A methionine in a loop, flanked by hydrophobic residues and close to an acidic helix, marks the binding site on this target, a thioredoxin family protein from Candidatus Cloacimonadota.

Target sequence: MEEIKVLGSGCTKCKMLFDNAKKAAAMSTKPVSVEYVDDIDKILDFGIMVTPALVINKKVVAAGKVLSAQKILEMLN

Starting minibinder, 68 residues in three helices: SEEKRRFREFFLRKIESYKEFFRRRGNERMVKILEKAERVFERAMEEDDDDFDYDAALEFLEWIVRRA

Modelled complex:
Amino acid sequence: MEEIKVLGSGCTKCKMLFDNAKKAAAMSTKPVSVEYVDDIDKILDFGIMVTPALVINKKVVAAGKVLSAQKILEMLN
Amino acid sequence: SEEKRRFREFFLRKIESYKEFFRRRGNERMVKILEKAERVFERAMEEDDDDFDYDAALEFLEWIVRRA
């Protein structure tokens, strides 16, 4: 199972990235879970000092930027 | 770069000021969160950083403090 986490404060960019992650999950041929994380300690445990951030299978793949659903889908495959 | 060095010094002083504020109020939970944030920030400053977003880091720090 592929796991996507979006780390965010609830800002506009954070919501956009979360929406794009959900779209990418819906486009995927593999089962994909998507979680939004706004717990400060958990975000810091990933080594993040900016939001939003994108985590795929426990690895931070982007921070401080909003990736398109298509780009996220490419990272899942 | 000189800008990165100046920002690092500014940001670390800001974190230390917040840690002292919460320490004086007995909020050890927030002090520990800020200590962790400081370590994460210092590691970020050691990496290749042409595109580090200083404003986003400040916004994130203020978000942490606001949730205290």

All structures and binding changes here are computed, not measured. Each mutant carries replacements in the binder and is compared with the baseline, the best design so far.

What does V40→W/I64→T do? V40, on helix 2, lies against target L44, G47, I48 and M49, while I64, on helix 3, meets target I40.

Prediction: The mutant underperforms badly in silico, and no reliable complex emerges. Tryptophan may be too bulky, or threonine too polar.

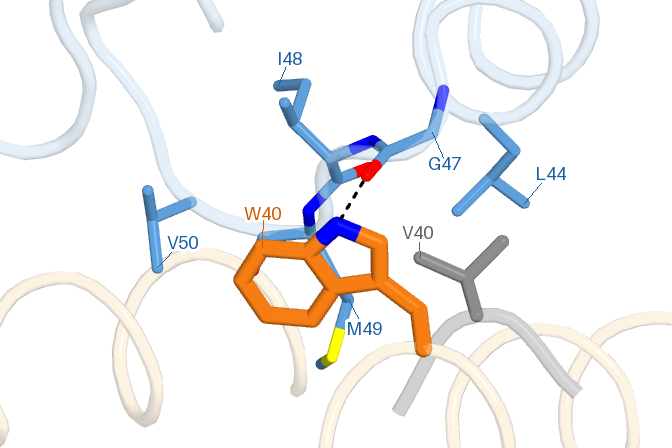
V40→W beside target L44, G47, I48, M49 and V50, with the old side chain gray, the new one orange and the target's residues blue. In every panel, a dashed line is a polar contact in that particular model; only those that persist from model to model count as bonds in the text.

How does K32→R fare, on helix 2, where the lysine has no lasting target contact?

Prediction: It performs on a par with the baseline and is not kept. R32 also stays free of the target, although binder R67 gains a salt bridge to target D38.

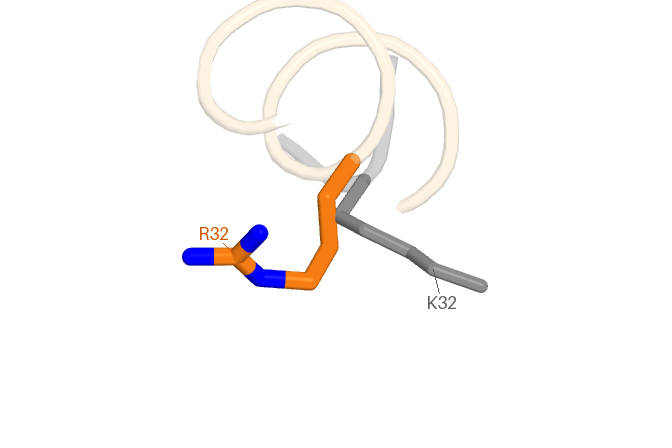
K32→R, with no target residue near enough to draw.

What follows from F41→Y/R67→K? F41, on helix 2, touches target M49, and R67, on helix 3, touches target I40.

Prediction: The pair underperforms in silico. Both contacts persist, so they do not explain the loss.

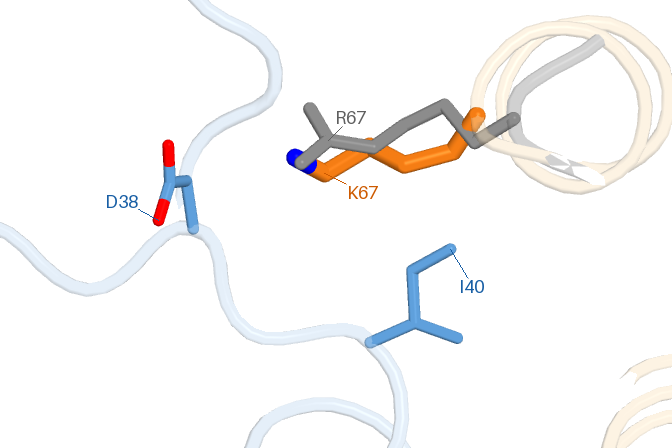
R67→K near target D38 and I40.

What about I33→N, at a helix 2 position that only grazes target I40, D41 and L44?

Prediction: In silico, it underperforms. N33 rests against target I40, where a polar amide is probably a poorer neighbor than isoleucine.

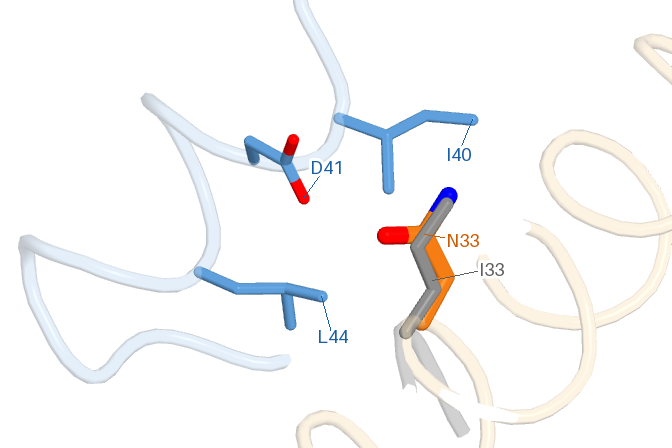
I33→N with target I40, D41 and L44.

How does I33→M/F60→Y compare? I33 sits at the rim, whereas F60, on helix 3, nestles among target I43, L44, M49, V50 and T51.

Prediction: This mutant underperforms by a wide margin and cannot be docked with confidence. Burying a tyrosine hydroxyl in a largely nonpolar pocket could be costly, though M33 may contribute.

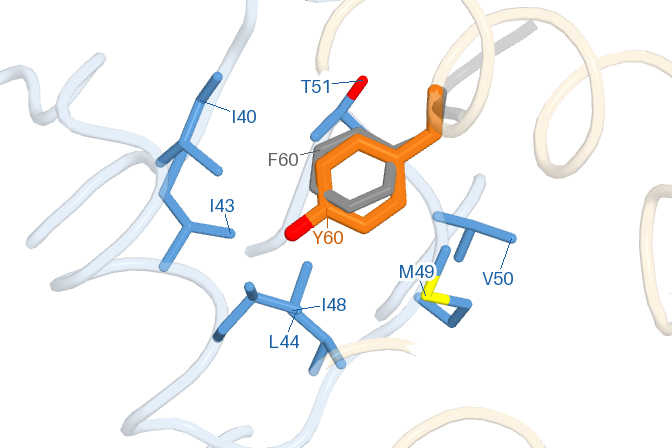
F60→Y amid target I43, L44, M49, V50 and T51.

What happens with F11→K/K36→L? F11, on helix 1, touches target M49. K36, on helix 2, forms salt bridges with target D41 and D45 and lies along L44.

Prediction: It greatly underperforms in silico. K11 has no stable contact, L36 meets target M49, and binder A37 and V40 lose target L44. Binder R29 and D53 now pair with target D41 and K13, respectively. The binder appears to shift, with the new salt bridges failing to make up for the lost contacts.

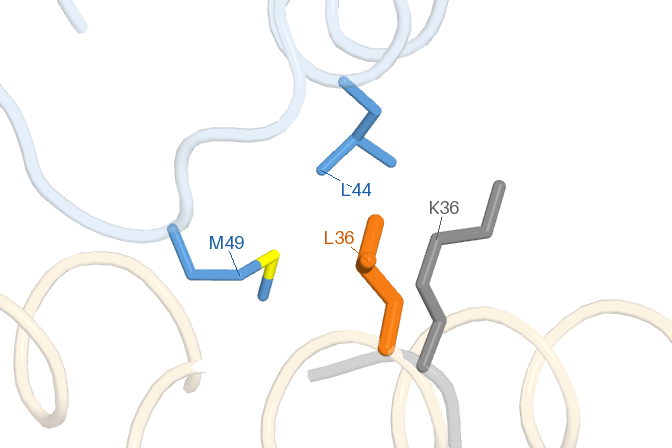
K36→L near target L44 and M49, with the old binder laid onto the new pose.

What does R67→Q do, removing the charge from a side chain that leans on target I40?

Prediction: It outperforms in silico and becomes the baseline. Q67 keeps the same contact, leaving the cause unclear, though a shorter, neutral side chain may sit more easily beside isoleucine.

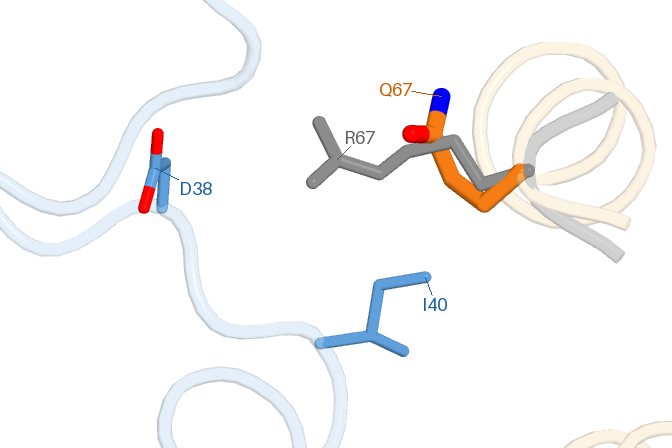
R67→Q near target D38 and I40.

How does F11→Y/F41→H fare, given that both phenylalanines touch target M49?

Prediction: The mutant underperforms in silico. Both new rings still reach the methionine, but their greater polarity may suit it less well.

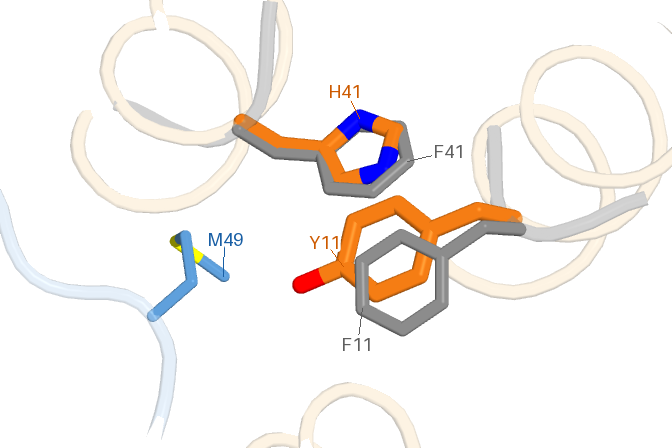
F11→Y and F41→H around target M49.

What comes of R25→A/W63→A? R25, on helix 1, has no regular partner on the target. W63, on helix 3, covers target S9, I40 and I43 and hydrogen-bonds to the S9 backbone.

Prediction: Together they underperform. A25 remains unengaged and A63 merely brushes target S9, while binder F60 picks up target I40. Losing the indole is the likely cause, although that replacement is not tested alone.

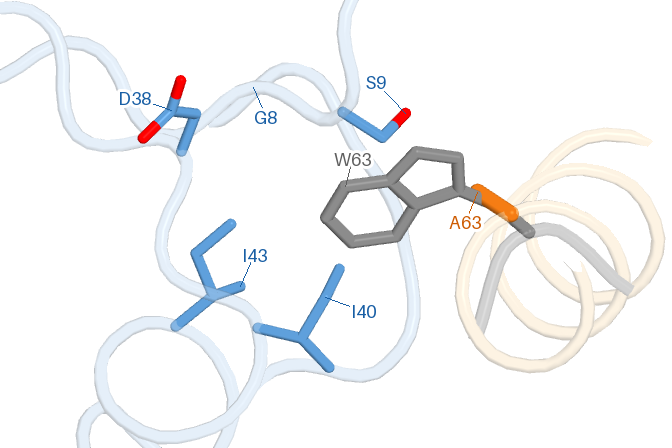
W63→A with target G8, S9, D38, I40 and I43.

And I33→V/V40→M? I33 skims target I40, D41 and L44, while V40 fits against target L44 and the G47 to M49 stretch.

Prediction: This pair underperforms severely in silico. V33 keeps the light contacts, but M40 loses target I48 and M49, suggesting that a longer side chain fits poorly there.

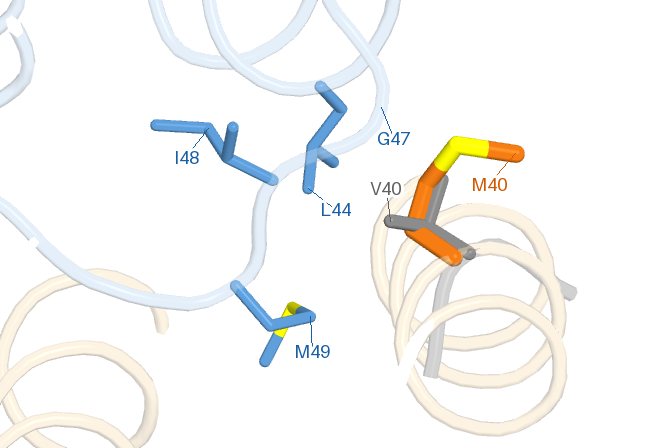
V40→M beside target L44, G47, I48 and M49.

What is the effect of F11→V/W63→Q, which exchanges the ring on target M49 and the ring over target S9, I40 and I43?

Prediction: In silico, the mutant underperforms heavily. V11 loses its hold on the target, and Q63 hydrogen-bonds to target S9 but leaves both isoleucines. A polar bond apparently cannot offset the combined loss of hydrophobic packing.

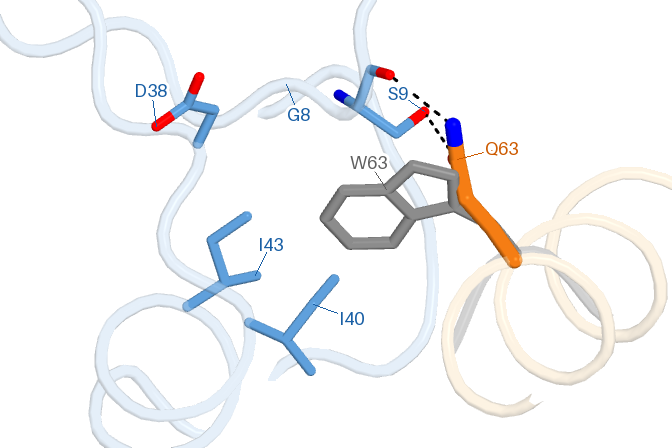
W63→Q with target G8, S9, D38, I40 and I43.

How does K32→R/F52→L do, when neither K32 nor the loop residue F52 consistently reaches the target?

Prediction: It outperforms in silico, and both replacements join the baseline. R32 now forms a salt bridge with target D41, and L52 lightly touches target M49 and V50. K32→R alone is neutral on the starting design, which hints at a role for L52 or the combination, but the baseline has since changed.

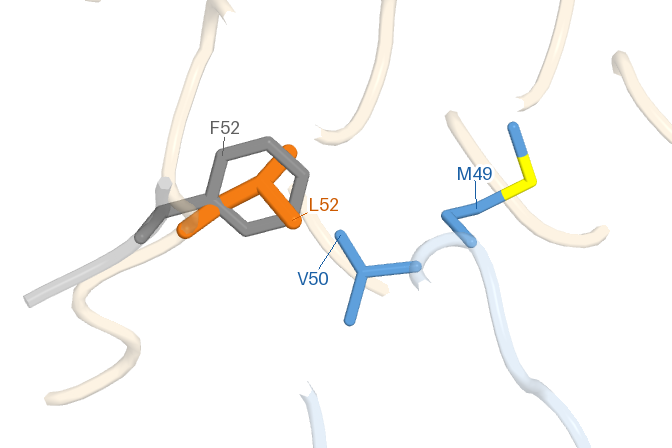
F52→L near target M49 and V50.

What about F11→M/A44→I? F11 rests on target M49, while A44, on helix 2, makes no sustained contact.

Prediction: The mutant outperforms the baseline in silico and takes its place. Binder I44 lies against target I48 and M49, while M11 only grazes M49. The larger side chain at 44 plausibly extends the hydrophobic interface, though the two effects cannot be separated.

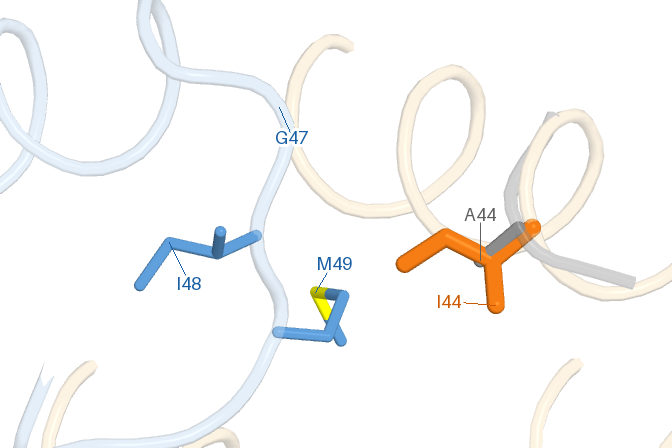
A44→I beside target G47, I48 and M49.

What does F60→R do in the pocket lined by target I43, L44, M49, V50 and T51?

Prediction: It underperforms drastically in silico, with no dependable binding pose. The pocket probably cannot accommodate a charge in place of a nonpolar ring.

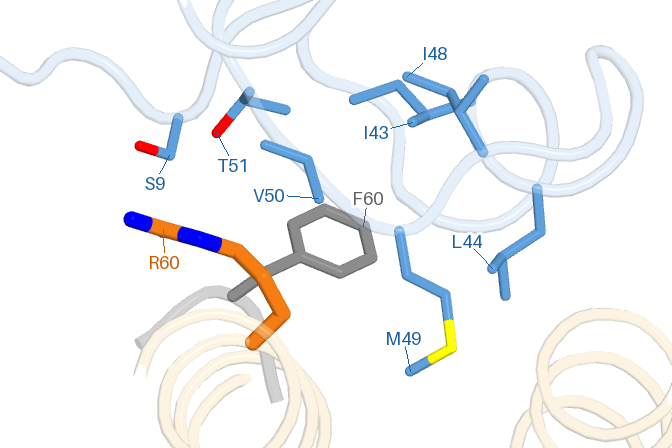
F60→R amid target I43, L44, M49, V50 and T51.

How does I33→K/A57→N compare? I33 brushes target I40, D41 and L44, and A57, on helix 3, just reaches target M49 and V50.

Prediction: It underperforms by a large margin, and the binder's placement is uncertain. Even these lightly engaged positions may need to stay nonpolar.

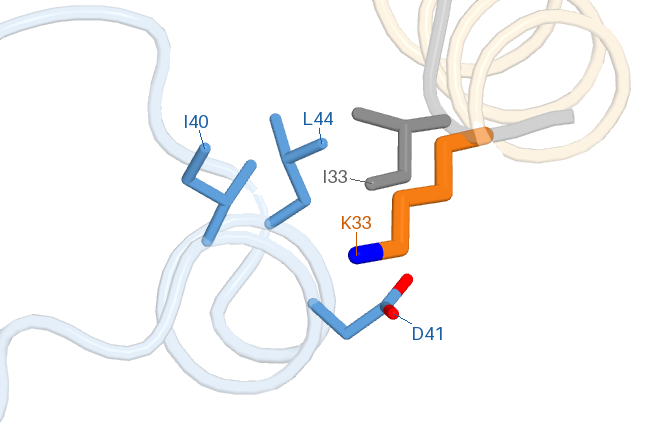
I33→K near target I40, D41 and L44, with the mutant laid onto the earlier design's pose.

What results from F41→W/F60→H, where F41 meets target M49 and F60 fills the pocket beside it?

Prediction: The pair strongly underperforms in silico. W41 still touches target M49, H60 retains only that methionine, and binder I44 loses target I48. The smaller, more polar histidine likely fills the pocket poorly, and tryptophan's bulk may add strain.

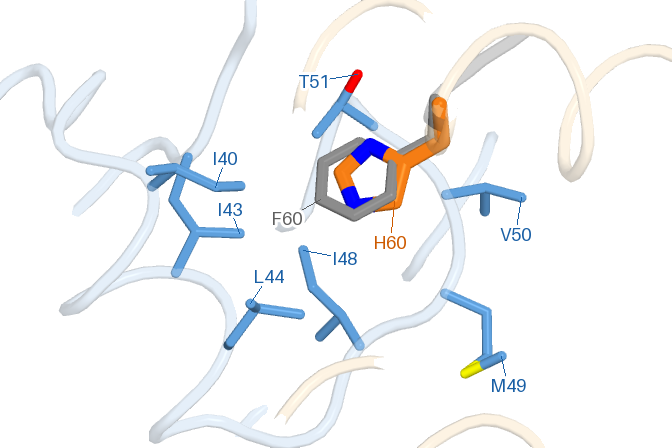
F60→H amid target I43, L44, M49, V50 and T51.

What happens with A56→V, on helix 3, where alanine sits against target V50?

Prediction: This mutant underperforms sharply in silico. V56 has the same partner, so the contacts offer no explanation, but there may be too little room for a branched side chain.

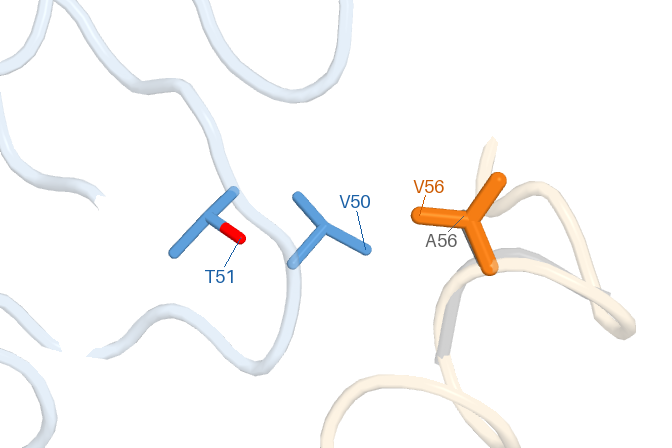
A56→V next to target V50 and T51.

The best design overall carries F11→M/K32→R/A44→I/F52→L/R67→Q. It far outperforms the start in silico, and its interface is modelled with confidence.

Final sequence: SEEKRRFREFMLRKIESYKEFFRRRGNERMVRILEKAERVFERIMEEDDDDLDYDAALEFLEWIVRQA

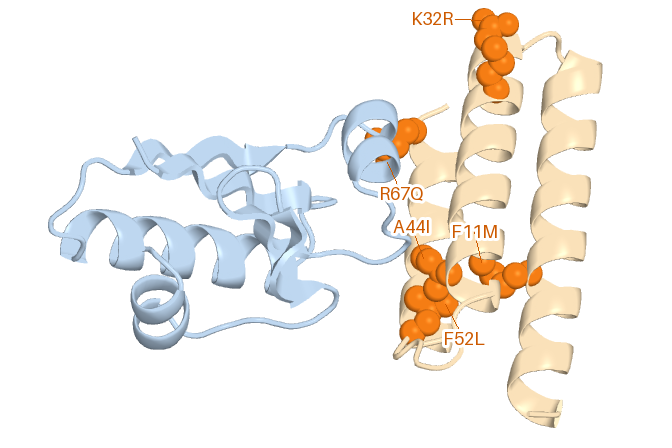
The final complex, with the target pale blue, the binder pale orange and side chains that differ from the start as orange spheres.

For this target, the predictions favor a close-fitting hydrophobic face with polar residues at its edge. On the binder, that means phenylalanine at 60 in the central pocket, tryptophan at 63 over target S9, I40 and I43, and isoleucine at 64 against target I40. Around target M49, the favored binder residues are a compact V40 and nonpolar F41 and I44, while small alanines at 37 and 56 meet target L44 and V50. At the edge, the best design pairs binder K36 with target D41 and D45 and places a neutral glutamine at 67.

The clearest things to avoid, judging by single replacements in silico, are arginine at binder position 60, valine at 56 and asparagine at 33. Paired replacements argue more tentatively against bulk at 40, more polar rings at 41 or 60, and giving up K36 or W63.